# Reshaping a minibinder against a bacterial outer membrane β-barrel protein

The surface covered by the binder was a largely hydrophobic patch of loops and adjoining strands on an outer membrane β-barrel domain-containing protein from Nitrobacteraceae. The binder was a 64-residue miniprotein that presented two helices to it.

Target sequence: MKKLLLASASLFALSALAPASAADLAARPYTKAPVAPIAVYNWSGFYLGANAGGGWSRNCWDLTSVGPFVVAPAVAEGCHNATGALVGGQIGYRWQSANWVFGLEAQGDWADLKGSNISSPAALAPLVNETRIDAIGLFTGQIGYAWNNVLWYVKGGAAVTHNKYTGSFGGVTLDTANETRWGGTVGTGIEFGFAPNWSVAVEYNHLFMGRHNETFTFLGVTTRTDSIKQDVDMATVRLNYTFGGPVVAKY

Starting binder sequence: DYLIIRIIGRINIAGQFELKIKKLEYDIKKNPDLDVEEKRRKIRKARRAQRMAIYYAKKDIEQL

Backbone model:
């Protein structure tokens, strides 16, 4: 049986401290006044929500080939931060046991994180390398601790980014590469239940996306390859609705 | 070596511009009444950038 307590607007908190000697009743005071329900926020259930925020991603490009020629060892082209806005949604399930909350979540965000740098003099300067991240997915498990309607949690799991890479020279876009990249994530947040079934959170996530080789093309012709290391930091404000929230004891 | 990589890279960039210019010229030939002046501007911009890439490659070759 789920232990759900509905937050109640009941204004009655009746103390059984009324002195027996002060009572007009012939017997010891026996309170029959309703005990006000203690407002207990329950984090258990399926939830869905929306989020918005910002991200910044450090992307470091190493040149590994030019045309048919292998570059060994790879030559650094430099790093840049891809930054911008995030907006998306999440679905998940939590179950609460005492003050501990456990859960699983899937999150998907539209992203507009972009940034660029000029390639290094040892490589392709003054070619401009740009990273754009247009989508982020997180698939996590979480553990949290609840103080009634305040929840602190940590998350860990898998992350995915959708990436677009471009090279440009003299203000003219040339070669491109695209990829969907998988990695890991950890995160933490504080969530506040402000109404039955409703909560808001602030969350920080760090994504470890690793290093992957990328093949650049222009008009179907392979132009170069780069090894790109990616890390992403995200900060979001989140709004959640939990289905089946507090259950008022009817019996 | 860095110098050889740079020379190859700049020649590669010049090649990409050549492909871009040929594509624009084909598009003008295929649709001669639409956006011709805009495409000619893009060709001029691409040729200027290509000449710069070739110039950098020539300067690196002189250092060999």

The binder's first helix ran across target segments around V66, A125, F169 and F218, while its second lay beside target P126 and F169 through V172. All structures, and all verdicts on whether binding rose, fell or held, came from computation rather than measurement. Each step was made on the running best and compared with it. Substitutions always refer to binder residues.

## 1. Y2→H and F17→L

Together, Y2→H and F17→L gave a predicted gain and became the running best. In the binder's N-terminal loop, H2 kept the tyrosine's contacts with target V75 and A122. On the first helix, L17 still met target V172 and L174 but gave up F169, which binder A49 now reached. The smaller leucine may have let the second helix settle closer, although this step could not separate the two substitutions.

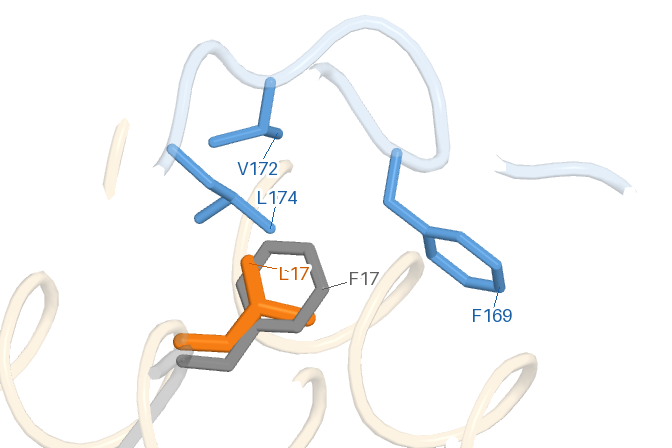
F17→L beside target F169, V172 and L174, with the old side chain gray, the new one orange and target residues blue. The close-ups each come from a single predicted structure, whose polar contacts are dashed; the description keeps to bonds found in a majority of the models.

## 2. K20→Q and A46→V

The variant with K20→Q and A46→V ranked lower and was dropped. Q20 preserved the lysine's hydrogen bond to the target T173 backbone and its contact with F218, but lost V172, which the enlarged V46 engaged from the second helix. Binder R6, N12 and I13 also lost contacts, suggesting a small shift of the first helix.

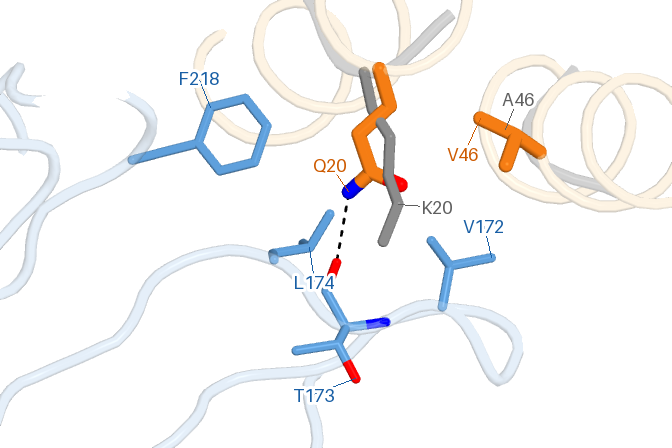
K20→Q and A46→V with target V172, T173, L174 and F218.

## 3. L19→M

L19→M left predicted binding essentially unchanged, so leucine stayed. The longer, flexible methionine reached beyond target F218 to L219 and V221, but that extra contact brought no evident benefit.

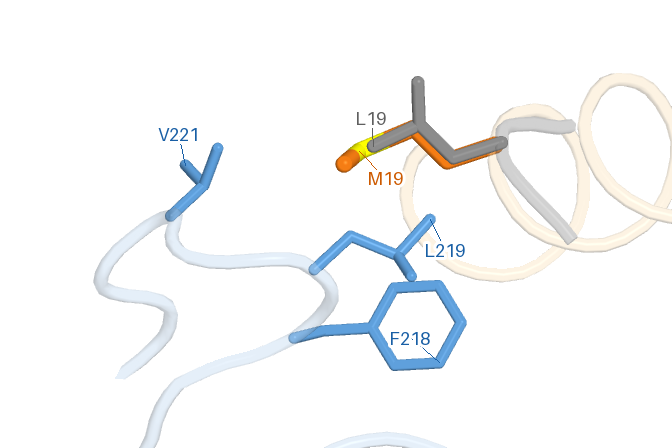
L19→M with target F218, L219 and V221.

## 4. G9→I and Q16→I

Combining G9→I with Q16→I produced a large predicted loss. I9 leaned against target V66 and L124, which glycine had only grazed, while binder I8 and N12 lost V66. I16 retained target L174 and F218 but lost T223 and the glutamine's hydrogen bond to the D175 backbone. Crowding at position 9 or the missing polar anchor could each have been responsible.

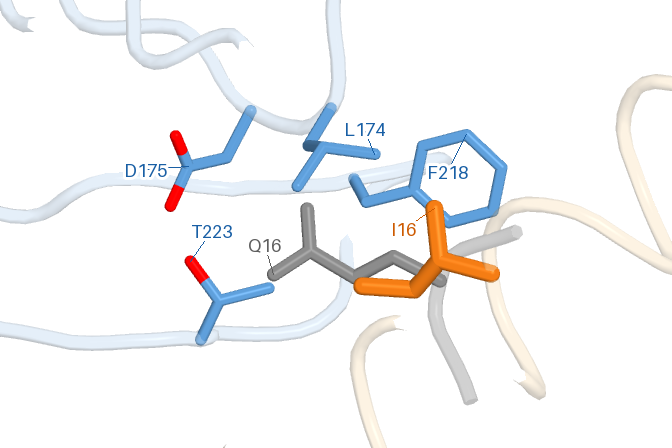
Q16→I with target L174, D175, F218 and T223.

## 5. L17→D and A53→E

With L17→D and A53→E, the design ranked far lower, and no reliable complex was predicted. L17 had rested against target V172 and L174, and A53, on the second helix, against F169. Burying carboxylates on such nonpolar groups would strip away their water without supplying a partner, a likely cause of the loss.

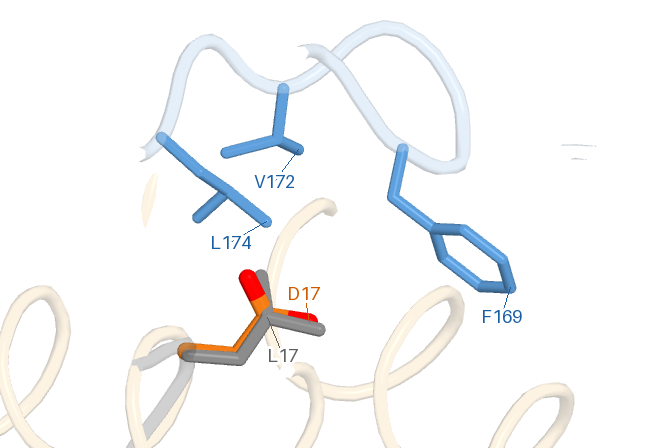
L17→D, laid onto the earlier design's pose, with target F169, V172 and L174.

## 6. R10→Y

R10→Y was predicted to bind more tightly and was carried forward. Like arginine, tyrosine hydrogen-bonded to the target A125 backbone, but it also nestled against L124 and F169. A ring bearing a hydroxyl seemed well matched to an exposed backbone group amid hydrophobic side chains. Neighboring contacts rearranged too, with target V66 now meeting binder I5 instead of I8 and N12.

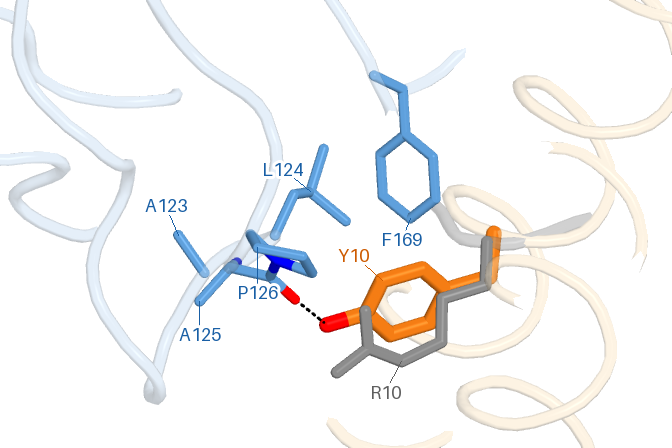
R10→Y with target A123, L124, A125, P126 and F169.

## 7. Y10→D and L17→P

A large predicted loss followed Y10→D and L17→P, leaving the binder's placement uncertain. Aspartate was probably too short and too charged to replace the ring against target L124 and F169. Proline, which lacks a backbone NH, may have distorted the first helix where it met target V172 and L174.

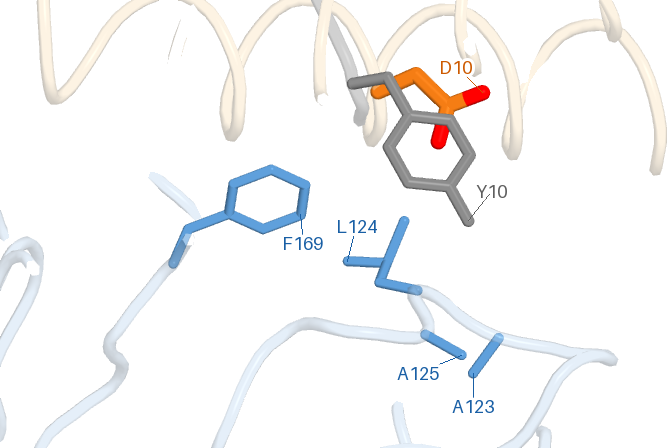
Y10→D, laid onto the earlier design's pose, with target A123, L124, A125 and F169.

## 8. Y10→F and A46→I

Y10→F with A46→I ranked far lower and yielded no trustworthy binding geometry. Phenylalanine kept the ring but lacked the hydroxyl that presumably bonded to target A125. Isoleucine added bulk where alanine had only brushed target V172. Either could have unsettled the complex.

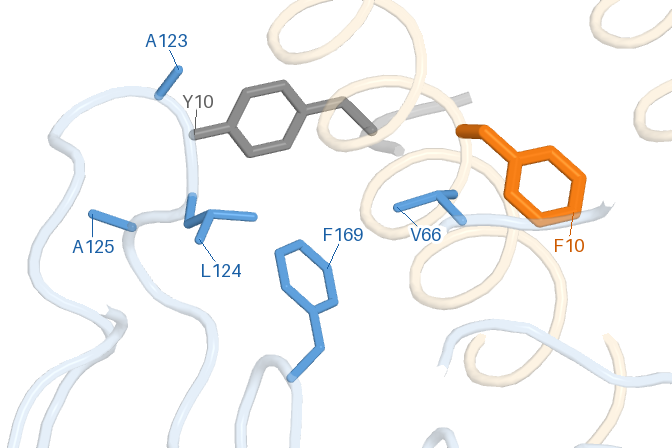
Y10→F with target V66, A123, L124, A125 and F169.

## 9. L17→F

The reversal L17→F was predicted to bind much more weakly. F17 regained target F169 while keeping V172 and L174, but binder Q16 lost both F218 and its bond to the D175 backbone. With binder Y10 now also against F169, the larger ring may have pushed the helix out of position. This single substitution showed that leucine was preferred here, at least alongside Y10.

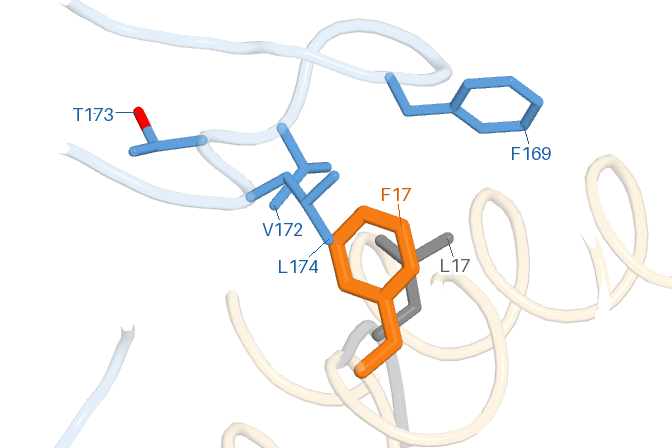
L17→F with target F169, V172, T173 and L174.

## 10. H2→L and R6→Y

Introducing H2→L and R6→Y brought a large predicted loss. Histidine had contacted target V71 and V75, whereas leucine merely skimmed V75. Y6 stayed against target A123 but lacked the arginine's hydrogen bond to the P121 backbone. Both changes appeared to loosen the binder's N-terminal end, and binder I5 lost target V66 as well.

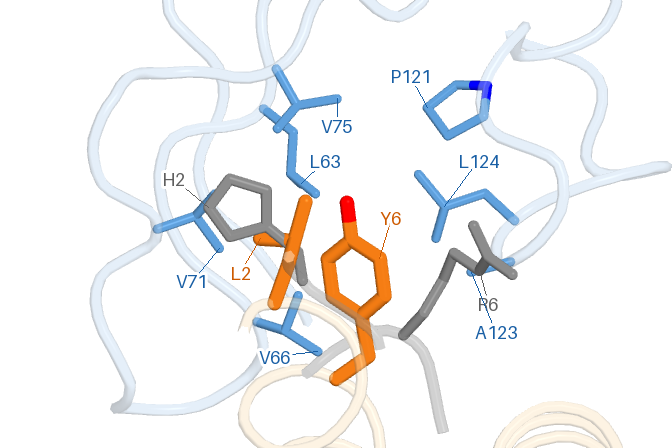
R6→Y and H2→L with target L63, V66, V71, V75, P121, A123 and L124.

## 11. Y10→F and I13→K

The pair Y10→F and I13→K ranked far lower, with no dependable model of the complex. Lysine put a charge where I13 had lain against target F169, and the tyrosine hydroxyl was again missing. Two large losses involving F10 pointed toward a role for that hydroxyl, though neither isolated it.

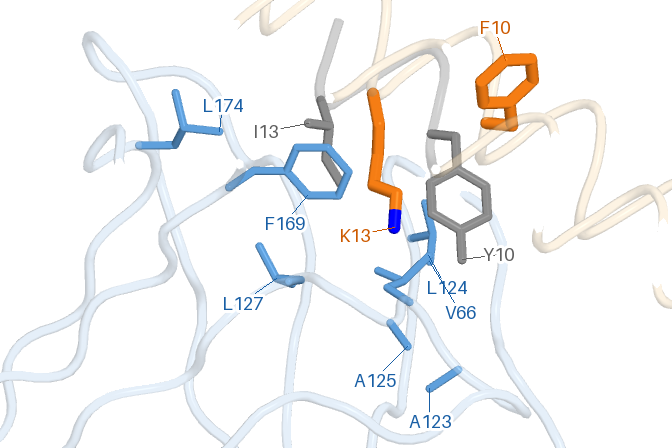
Y10→F and I13→K, laid onto the earlier design's pose, with target V66, A123, L124, A125, L127, F169 and L174.

## 12. G9→W and K45→L

Predicted binding fell sharply with G9→W and K45→L. Tryptophan spread across target V66, L124, L127, T223 and R224, but binder Y10 lost L124 and Q16 lost L174, as if the ring had wedged the helix away. On the second helix, L45 kept target V172 but gave up the lysine's hydrogen bond to the G171 backbone, another plausible cost.

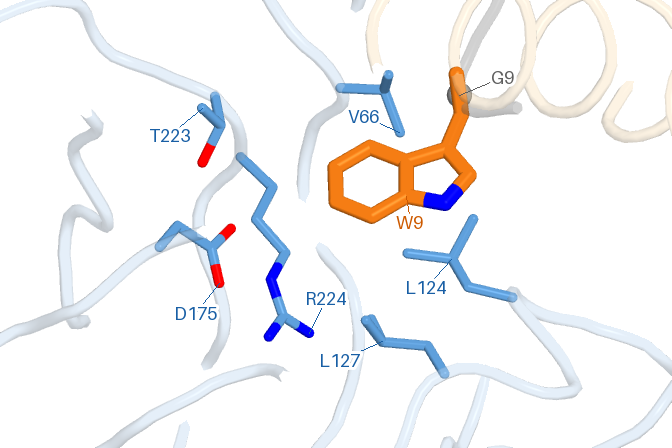
G9→W with target V66, L124, L127, D175, T223 and R224.

## 13. Q16→R and A46→I

Q16→R together with A46→I gave a predicted loss. Arginine bonded to the backbone of target L174 instead of D175 and lost T223, while I46 made fuller contact with V172. Farther away, binder R6 lost its bond to target P121. The binder remained docked with I46, which suggested that this substitution alone had not caused the collapse in step 8.

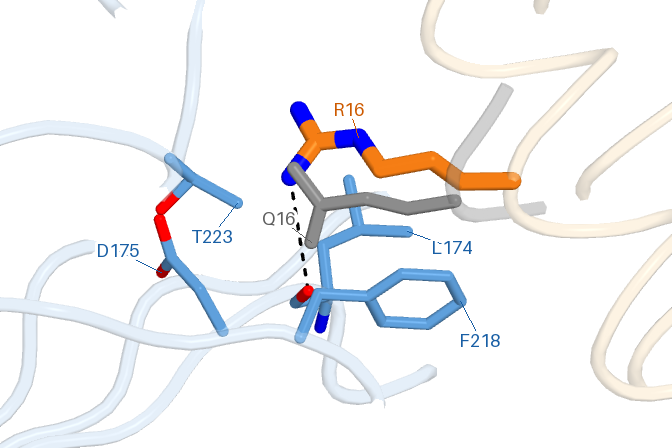
Q16→R with target L174, D175, F218 and T223.

## 14. N12→Q and K20→I

The design carrying N12→Q and K20→I ranked higher and became the running best. Asparagine had by now almost lost touch with target T223, and glutamine, one methylene longer, reached it and hydrogen-bonded to its backbone. I20 exchanged target V172 and the T173 backbone bond for hydrophobic contact with F218. Binder Q16 switched its bond from target D175 to L174, and R6 released P121, so neither of those particular bonds appeared essential. The gain belonged to the pair.

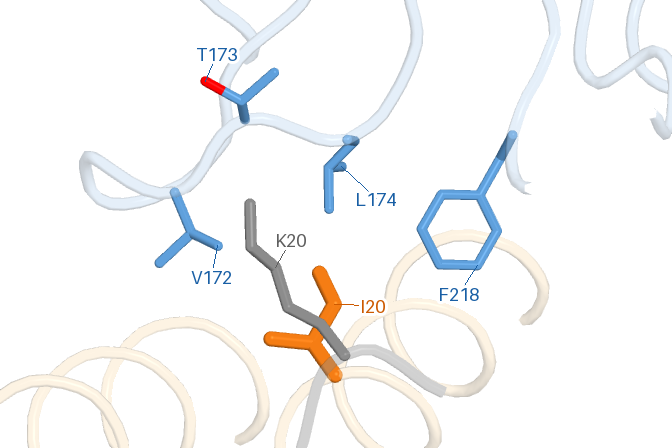
K20→I with target V172, T173, L174 and F218.

## 15. I5→V

I5→V ranked about level with the running best and was not adopted. Valine kept target V66 but no longer reached F69 or V71, suggesting that those peripheral contacts contributed little.

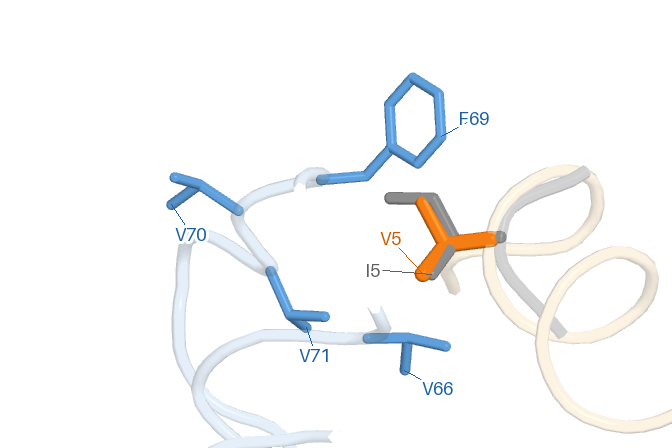
I5→V with target V66, F69, V70 and V71.

## 16. Q16→R and L17→W

For Q16→R with L17→W, the predicted loss was large, and the binder could not be placed with confidence. Both original residues had contacted target L174, with Q16 also bonding to its backbone. Arginine had allowed docking in step 13, and phenylalanine had already fared poorly at position 17, so the bulky tryptophan was the likelier cause.

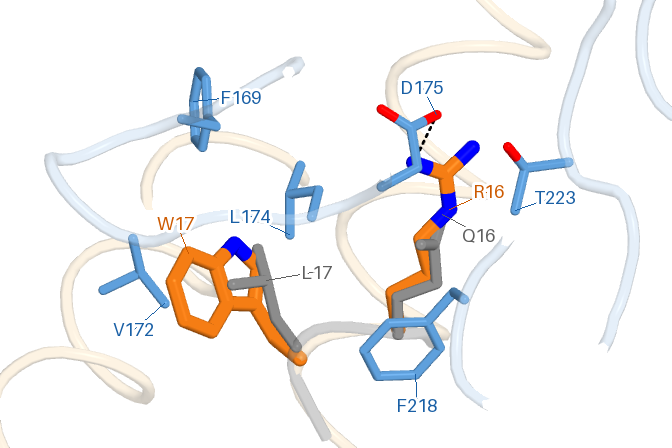
Q16→R and L17→W with target F169, V172, L174, D175, F218 and T223.

## 17. Q12→H

On its own, Q12→H was predicted to bind more weakly. Histidine made only glancing contact with target T223 and lost the backbone hydrogen bond, while binder Q16 lost its bond to L174. Glutamine's reach and flexibility probably mattered, which supported a contribution from Q12 in step 14.

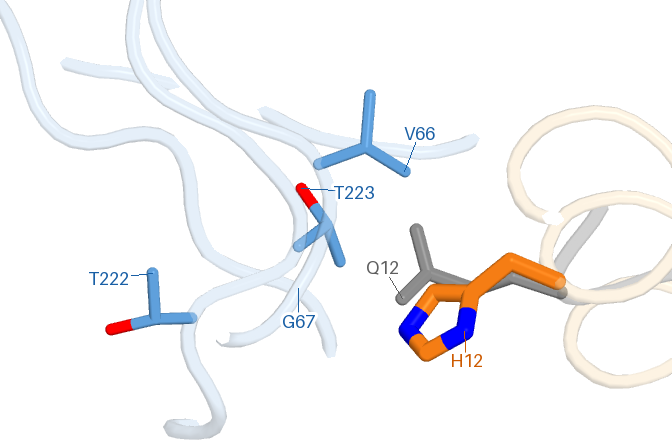
Q12→H with target V66, G67, T222 and T223.

## 18. Q16→L and A49→E

Making Q16→L and A49→E led to a large predicted loss. Leucine contacted target L174, F218 and T223 but could not reproduce the glutamine's hydrogen bond. E49 brought a carboxylate against target F169 and G170, where alanine had fitted, and binder Y10 lost F169. The missing bond and the poorly accommodated charge were both reasonable explanations.

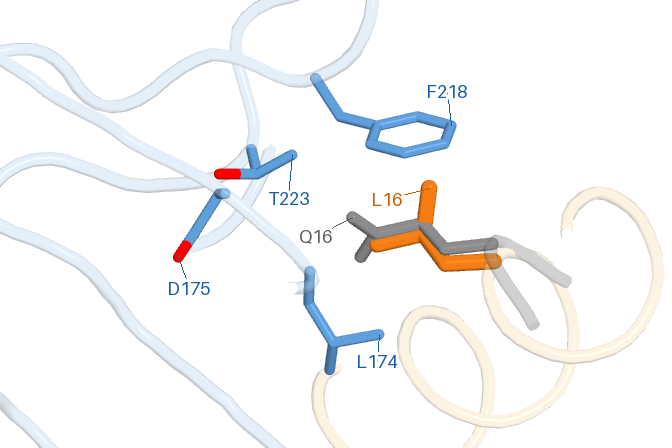
Q16→L with target L174, D175, F218 and T223.

## The final design

The best design overall came from step 14. It carried Y2→H, R10→Y, N12→Q, F17→L and K20→I, and ranked far higher than the start, with a confidently modelled interface.

Final binder sequence: DHLIIRIIGYIQIAGQLELIIKKLEYDIKKNPDLDVEEKRRKIRKARRAQRMAIYYAKKDIEQL

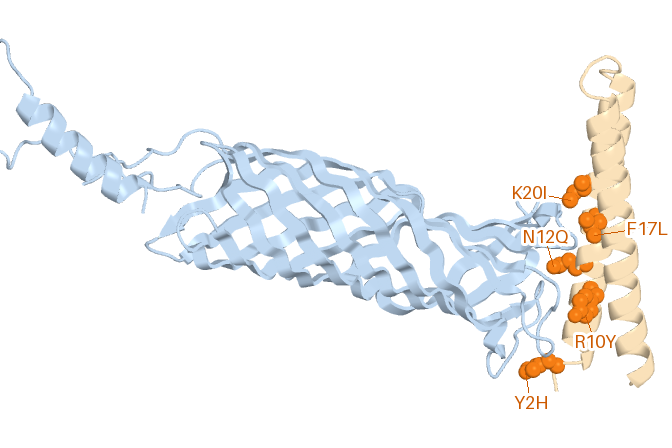
The final complex, with the target pale blue, the binder pale orange and side chains that differ from the start shown as orange spheres.

## What the target wants from a binder

The predictions favored a close hydrophobic fit around target F169, V172, L174 and F218, supplied by binder I13, L17 and I20 and backed by small alanines at 49 and 53. They also favored hydrogen bonds to exposed target backbone, from binder Y10 to A125, Q12 to T223, Q16 to L174 and K45 to G171. Single substitutions gave the firmest support to tyrosine at 10, glutamine at 12 and leucine at 17. Binder positions 5 and 19 tolerated conservative hydrophobic changes.

The features to avoid were large aromatics or proline at binder position 17, added bulk at 9 or 46, charges at 13, 17, 49 or 53, and nonpolar replacements for the hydrogen-bonding residues. Variants replacing both H2 and R6 also fared poorly. Most of these warnings came from paired substitutions and so remained inferences. Across the steps, the predictions favored side chains that fitted without disturbing their neighbors over those that simply touched more of the target.